# Tuning a helical minibinder against molybdenum cofactor guanylyltransferase

The binder covers a short helix and its neighbouring loops on molybdenum cofactor guanylyltransferase from Alphaproteobacteria. This surface offers a small hydrophobic patch, several charged side chains and backbone groups available for hydrogen bonding. Our 74-residue minibinder lays two helices against it.

Target sequence: MIEPMKSSISDNVIGVILAGGQSRRFGGGDKFIRELKGEPLVDRVIERVRPQTSQMIISSNAETPHLTKFRLPIVADVIEGQAGPLAGILSGMEWTRENASDCDWIVSFPTDAPFVPLDLVAQMHEQAVADDAEIVCAASGGRTHPVCALWRVNLAGNLRQVMEEEEMRKIDLWTARHRLSVLEFSDQPYDPFFNINRPEDLEQAETILAGLSG

Starting binder: SRLTELEAILRALNKQIMAVDDILDEFEERRRRSGSSSSSSSSADEAEEEALEQLYERLMAFNQIEAAKYRASQ

Folding the sequences together gives this model.
């Protein structure tokens, strides 16, 4: 009997939007929703990533209208307290193990990088196969972007253990313990991992956006 | 076992690195509260912060070495 083949790597990957951060830099506290040309940043990220994944979920401890509108699963941290991005990554792995067990990978994304490559997941998976890697971290301009990465779901057990027993909080300390590959992307004509962290970043983001339209 | 020993070393390094990082965060928070361009901190505080930054980098480097041994042992 021939088993059904997955049509692409996207059928084997769950997308995880890491939405738990605070918007202190925009001056509005937790309730400020960052927009670029009238569209929230999270909307732009989801539109670029969703076609690259089997399903998407949102890692957040809050269920606000700007998140619930997507009708995607919203998954809270599974470990008590704020443990930074690792908590969202763990929640995504465990959700996938329980709800999408035929997916071997998750891909994580921040909400503030709306220009991520449209073939990011395909490139990361190719790199994972080539290097026999358990984690593929994106890089550009000589700088890594640890929260934009492809992760094997089967790391969930180790991650939970180190977060509970070692109070592990630092993504770089944990990933160093595993087969990690770094995938460098060109930052020309623009940095696809450009983060919009401050109001002044919006001007550069508008320039990037205009170049994509033109 | 060798793997168990390496895990214990990595656990201890994580604890030490996070402790140093927490102290460095306290120095940065004090600077932010007193103004970003102010030299309001004492020269003794600046020397202590610099020493802790050097310790942090040494611990991170040692962690990379031990993490590589751990990966090779799996």
């Amino acid at each position: 009997m021939i088993e059904p083949m997955k049509s692409s790597i996207s059928d084997n990957v769950i997308g995880v939007i890491l939405a738990g951060g605070q918007s202190r830099r925009f001056g509005g506290g937790d309730k400020f929703i960052r927009e670029l040309k009238g569209e929230p940043l999270v909307d732009r990220v989801i539109e670029r990533v969703r076609p690259q994944t089997s399903q998407m979920i949102i890692s957040s401890n809050a269920e606000t209208p700007h998140l619930t509108k997507f009708r995607l699963p919203i998954v809270a941290d599974v470990i008590e307290g704020q443990a930074g991005p690792l908590a969202g990554i763990l929640s995504g792995m465990e959700w996938t193990r329980e709800n999408a067990s035929d997916c071997d990978w998750i891909v994580s994304f921040p909400t503030d990088a709306p220009f991520v490559p449209l073939d990011l997941v395909a490139q990361m998976h190719e790199q994972a196969v080539a290097d026999d890697a358990e984690i593929v971290c994106a890089a550009s301009g000589g700088r890594t972007h640890p929260v934009c990465a492809l992760w094997r779901v089967n790391l969930a057990g180790n991650l939970r253990q180190v977060m509970e027993e070692e109070e592990m909080r630092k993504i770089d300390l944990w990933t160093a313990r595993h087969r990690l590959s770094v995938l460098e992307f060109s930052d020309q004509p623009y940095d696809p991992f450009f983060n919009i962290n401050r109001p002044e970043d919006l001007e550069q983001a508008e320039t990037i956006l205009a170049g994509l339209s033109g | 076992s060798r793997l168990t020993e390496l895990e214990a070393i990595l656990r201890a390094l994580n604890k030490q690195i996070m402790a140093v990082d927490d102290i460095l965060d306290e120095f940065e928070e004090r600077r932010r509260r007193s103004g970003s361009s102010s030299s309001s901190s004492s020269s003794a505080d600046e020397a202590e912060e610099e020493a802790l930054e050097q310790l942090y980098e040494r611990l991170m480097a040692f962690n990379q070495i031990e993490a590589a041994k751990y990966r090779a042992s799996q």

The structures are computed, and so is every verdict on them: nothing here comes from an assay.

At the start, binder N14, I17, M60 and N63 gather around target L173. Binder D21 and D22 form salt bridges with target K170 and R169, respectively, while binder L10, Y70 and R71 lie against target R177. Each candidate is compared with the current lead, initially this starting design.

## R to Y at position 32

This substitution is predicted to be strongly detrimental to binding. Binder R32, on the first helix, has no consistent partner. The tyrosine lies against target A83, G84, P85 and R169 and hydrogen-bonds to the backbone of target Q82, while its own backbone pairs with that of target I171. These contacts belong to a different pose, so they are not simply additions to the old interface. The starting design stays.

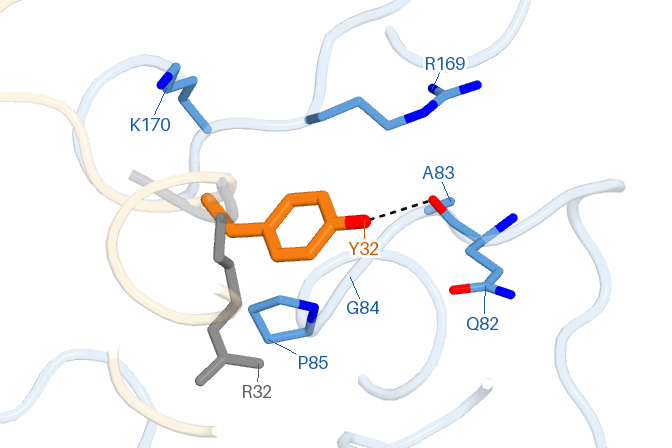
R to Y at position 32, with the old binder laid onto the new pose, the old side chain gray, the new one orange, and target Q82, A83, G84, P85, R169 and K170 blue. The close-ups each come from a single predicted structure, whose polar contacts are dashed; only those that persist from model to model count as bonds in the text.

## Y to W at position 70

With tryptophan here, the modelled interface binds far worse. Binder Y70, on the second helix, rests against target R177. An indole could in principle also stack on arginine, but this candidate cannot be placed reliably, so there are no new contacts to explain the loss. The lead is unchanged.

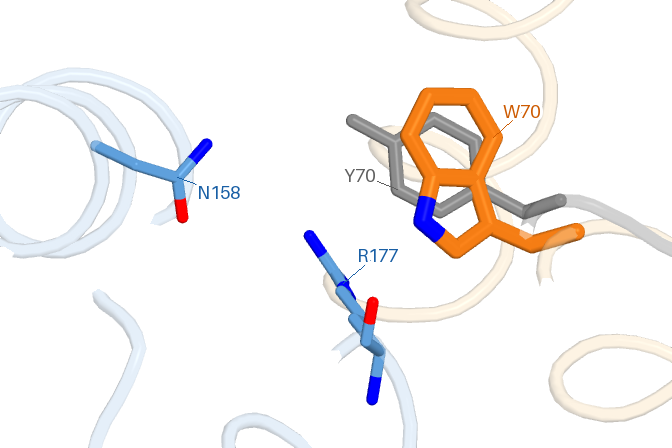
Y to W at position 70, overlaid on the earlier pose beside target N158 and R177.

## N to V at position 14

The valine candidate looks, in prediction, like a much worse binder than the current lead. Binder N14 hydrogen-bonds to the backbone of target E166 and touches target M168 and L173. Valine's side chain cannot make that bond, which may be an important anchor in this design. No dependable pose emerges, and the candidate is dropped.

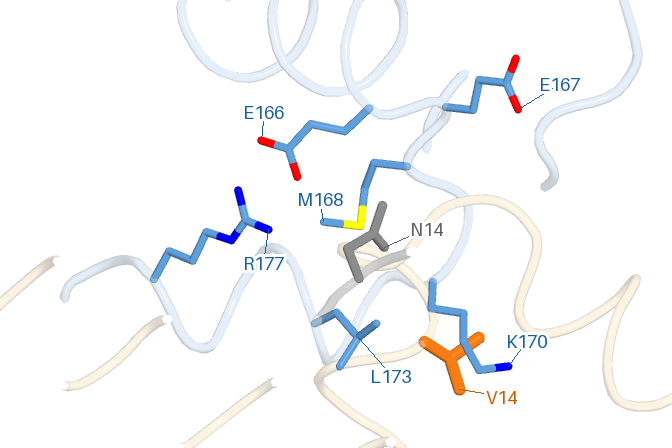
N to V at position 14, overlaid on the earlier pose near target E166, M168 and L173.

## M to A at position 18, Y to R at position 56 and M to Y at position 60

In predicted binding, this candidate is severely impaired. In the lead, binder M18 lies against target E167 and R169, binder Y56 grazes target K170, and binder M60 meets target L173. The candidate has no clear placement. Alanine may give up packing, and arginine may be repelled by the target lysine, but no single substitution can be blamed. The starting design remains the lead.

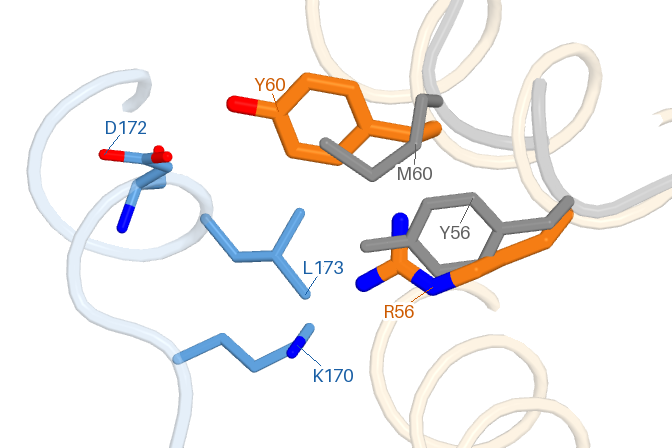
M to Y at position 60 and Y to R at position 56, overlaid on the earlier pose by target K170, D172 and L173.

## R to Y at position 32, N to Y at position 63 and Y to W at position 70

With these substitutions, computed binding goes up, and all three are carried forward. Binder N63 only leans on target L173. Y63 keeps that contact, reaches target A176, and hydrogen-bonds to the target's L173 backbone and to its R177. Binder Y32 now touches target R25, and binder W70 takes over the tyrosine's place against target R177.

The substitutions at 32 and 70 each fare badly alone, so I infer that Y63 makes the combination work, perhaps by reaching farther with both a ring and a hydroxyl. It is not tested alone, however, so the gain belongs to the set.

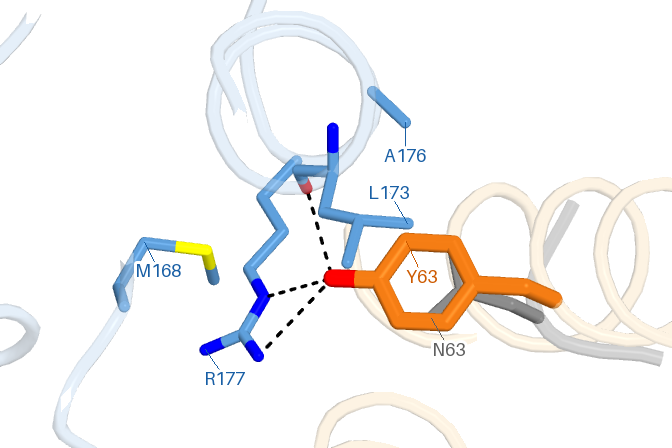
N to Y at position 63, with target M168, L173, A176 and R177.

## Y to K at position 63

Lysine here is expected to do great harm to binding. It removes the ring that covers target L173 and A176, along with the hydrogen-bonding hydroxyl, and would put positive charge near target R177. Any of these could matter, though without a trustworthy pose that remains inference. Binder Y63 stays.

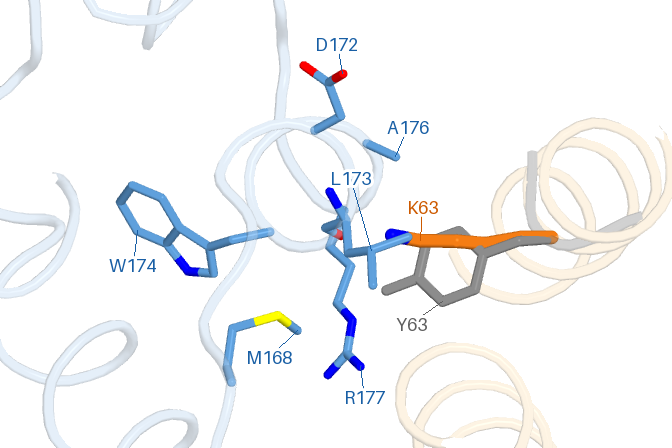
Y to K at position 63, overlaid on the earlier pose near target L173, A176 and R177.

## N to Y at position 14

For this candidate, the computed interface binds about as well as before. The asparagine's bond to the backbone of target E166 gives way to bonds with the backbone of target E167 and R169, and the ring contacts target E167, M168, K170 and L173. Meanwhile, binder Y32 leaves target R25 and binder Y63 leaves target A176. Gains and losses may cancel, and the lead keeps N14.

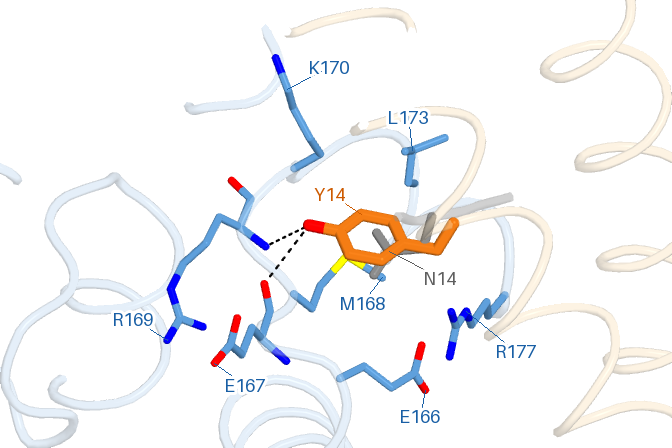
N to Y at position 14, with target E166 through K170, L173 and R177.

## A to Y at position 67

As modelled, this candidate looks like a far weaker binder than the current lead. Binder A67 sits directly against target A176, and the tyrosine version has no well-defined position on the target. Contact between alanines suggests a close approach with little room for a ring. The alanine is retained.

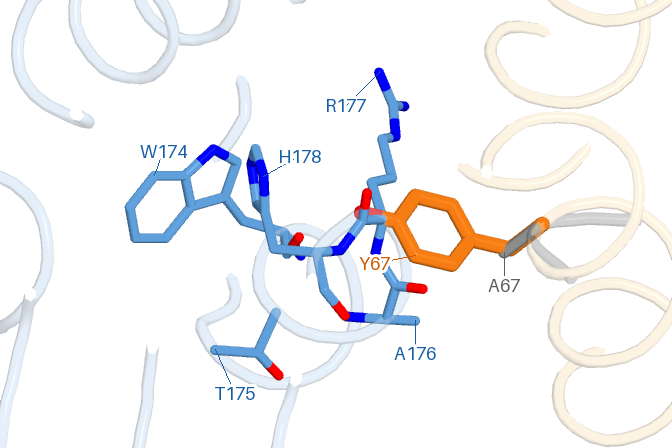
A to Y at position 67, overlaid on the earlier pose beside target W174 through H178.

## E to D at position 29

Binding-wise, the prediction is essentially unchanged. Binder E29 forms a salt bridge with target R24, away from the main patch, and D29 does the same. The pairing apparently tolerates a shorter side chain carrying the same charge. The lead keeps its glutamate.

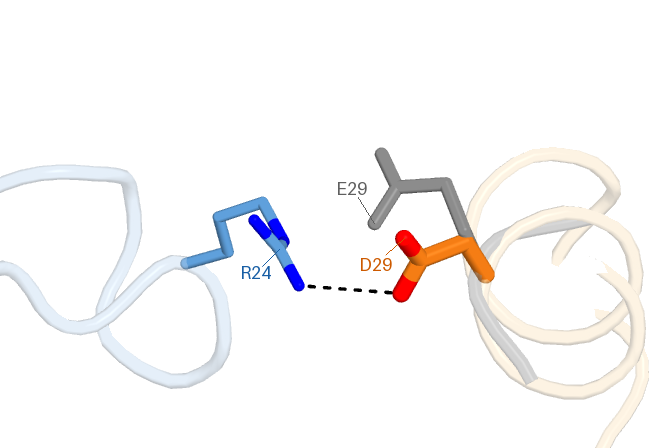
E to D at position 29, with target R24.

## Y to W at position 32

With tryptophan here, predicted binding stays flat. Binder Y32 rests on target R25, whereas W32 finds no lasting contact. Losing that packing at so little cost suggests that it contributes little to the interface. The tyrosine remains.

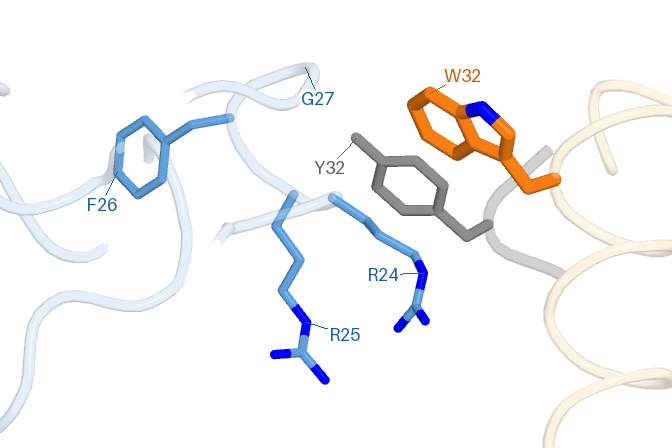
Y to W at position 32, with target R24, R25, F26 and G27.

## N to F at position 14

Phenylalanine is predicted to be highly detrimental relative to the current lead. It cannot replace the hydrogen bond from binder N14 to the backbone of target E166, and the complex has no reliable arrangement. Since tyrosine is tolerated in this same background, bulk alone is a poor explanation. More likely, a ring here needs the hydroxyl's backbone bonds to pay for its accommodation. The lead stands.

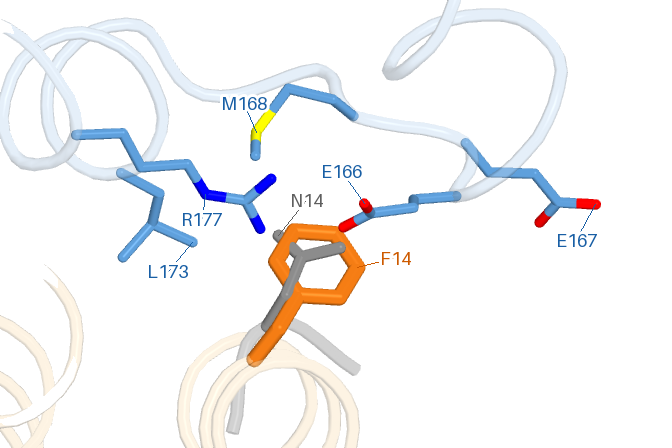
N to F at position 14, overlaid on the earlier pose near target E166, E167, M168 and L173.

## M to E at position 18

The glutamate interface is predicted to bind much like the lead's. Binder M18 currently lies against target R169. E18 forms a salt bridge with that arginine, hydrogen-bonds to the backbone of target R169 and K170, and packs against both and target L173. Binder Y56 also gains a hydrogen bond to target K170. The cost of taking a carboxylate out of water may offset these additions, and the substitution is not kept.

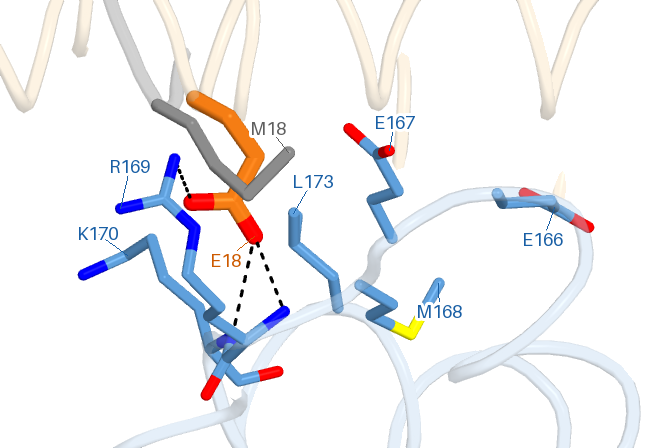
M to E at position 18, with target E166 through K170 and L173.

## M to Q at position 18

The glutamine candidate looks like a better binder in the prediction and becomes the current lead. Where methionine only touches target R169, binder Q18 hydrogen-bonds to the backbone of target E167, R169 and K170 and nestles against target M168, R169, K170 and L173. Binder N14 loses its contact with target M168.

Unlike glutamate, glutamine can donate as well as accept hydrogen bonds, and it has no charge to bury. That plausibly suits a loop presenting both carbonyl and NH groups.

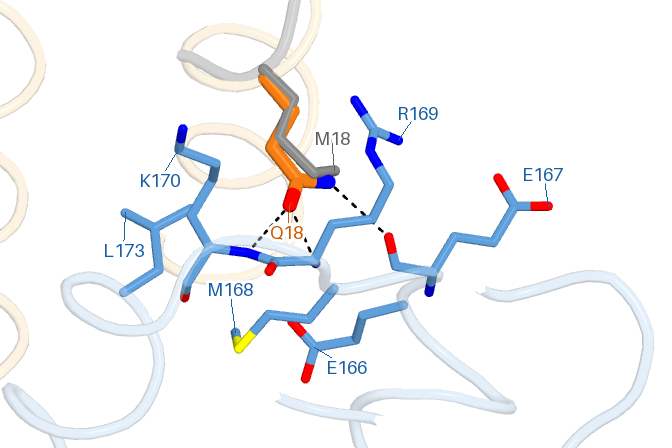
M to Q at position 18, with target E166 through K170 and L173.

## L to F at position 10

Modelled binding is badly impaired. Binder L10 only brushes target E166 and R177 in the current lead, while F10 settles against that arginine, and binder E29 picks up its intermittent salt bridge to target R24. However, binder R11 loses a salt bridge to target E165, and binder Q18 loses both its packing with target M168 and its bond to the backbone of target K170. The larger ring may shift the first helix off the loop. Leucine stays.

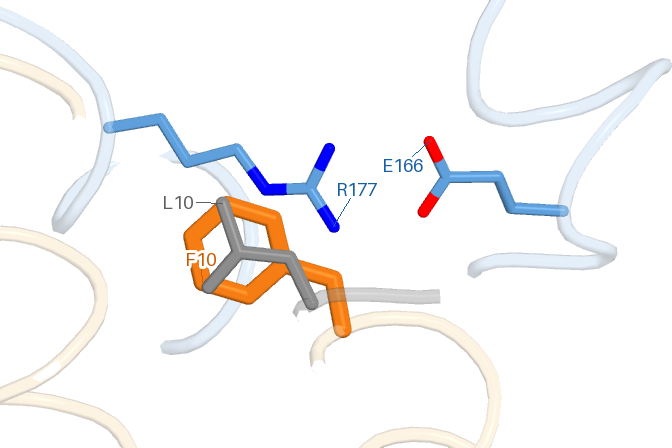
L to F at position 10, with target E166 and R177.

## N to V at position 14 in the current lead

This time valine sends predicted binding up, and it is carried forward. In the lead, binder N14 still bonds to the backbone of target E166 but no longer packs against the hydrophobic patch. V14 trades that bond for contact with target M168 and L173, although binder R11 loses its salt bridge to target E165.

The same substitution does very poorly in the starting design. Perhaps binder Q18 now holds the target loop, freeing position 14 for a hydrophobic role. The backgrounds also differ at binder positions 32, 63 and 70, so that explanation is not isolated.

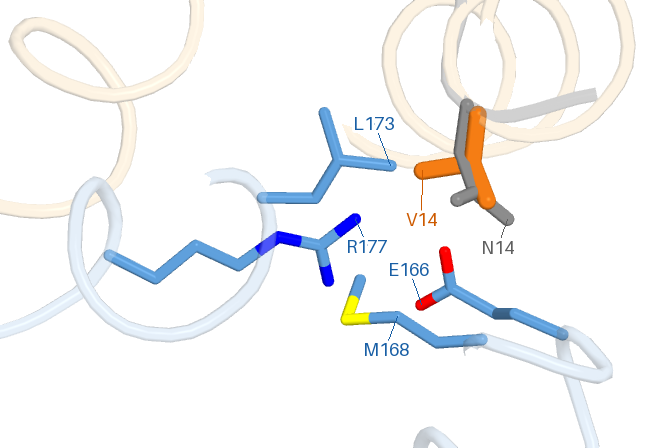
N to V at position 14, with target E166, M168, L173 and R177.

## M to F at position 60

This substitution is expected to be neutral for binding. Binder M60 contacts target L173, and F60 keeps that contact while extending to target D172. Either hydrophobic side chain seems to cover the leucine adequately, and methionine is retained.

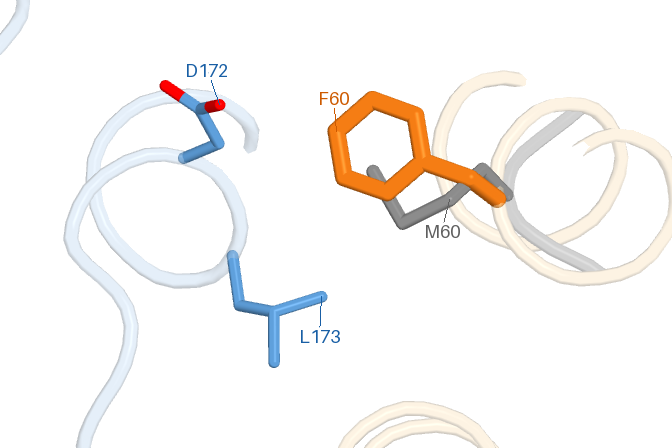
M to F at position 60, with target D172 and L173.

## What this target wants from a binder

The best design carries V14, Q18, Y32, Y63 and W70. It is predicted to bind far better than the start, with a confidently modelled interface.

Final binder: SRLTELEAILRALVKQIQAVDDILDEFEERRYRSGSSSSSSSSADEAEEEALEQLYERLMAFYQIEAAKWRASQ

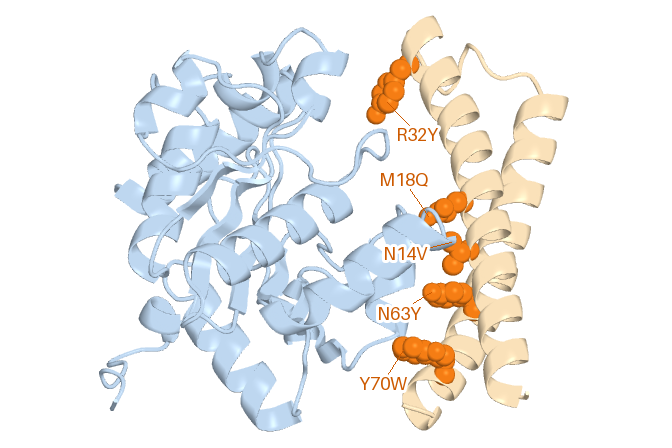
The final complex, with the target pale blue, the binder pale orange and side chains that differ from the start shown as orange spheres.

The predictions favor hydrophobic cover for target L173, supplied by binder V14, I17 and M60, with phenylalanine an equal option at 60. Beside that patch, they favor side chains that both pack and bond to target backbone: a neutral amide at binder position 18 for the loop, and tyrosine at 63 for the helix.

Around the rim, binder D21 and D22 pair with target K170 and R169, binder Y56 bonds to target K170, and binder W70 and R71 lie against target R177. The acids and binder R71 are never varied, so their individual importance is unknown. Binder positions 29 and 32 tolerate the conservative substitutions tried.

On the binder, the predictions disfavor aromatic bulk at 10 and 67, lysine at 63 and phenylalanine at 14. They also warn against transplanting substitutions singly. Binder Y32 and W70 are favored only together with Y63, and V14 only in a design where Q18 already engages the target loop's backbone.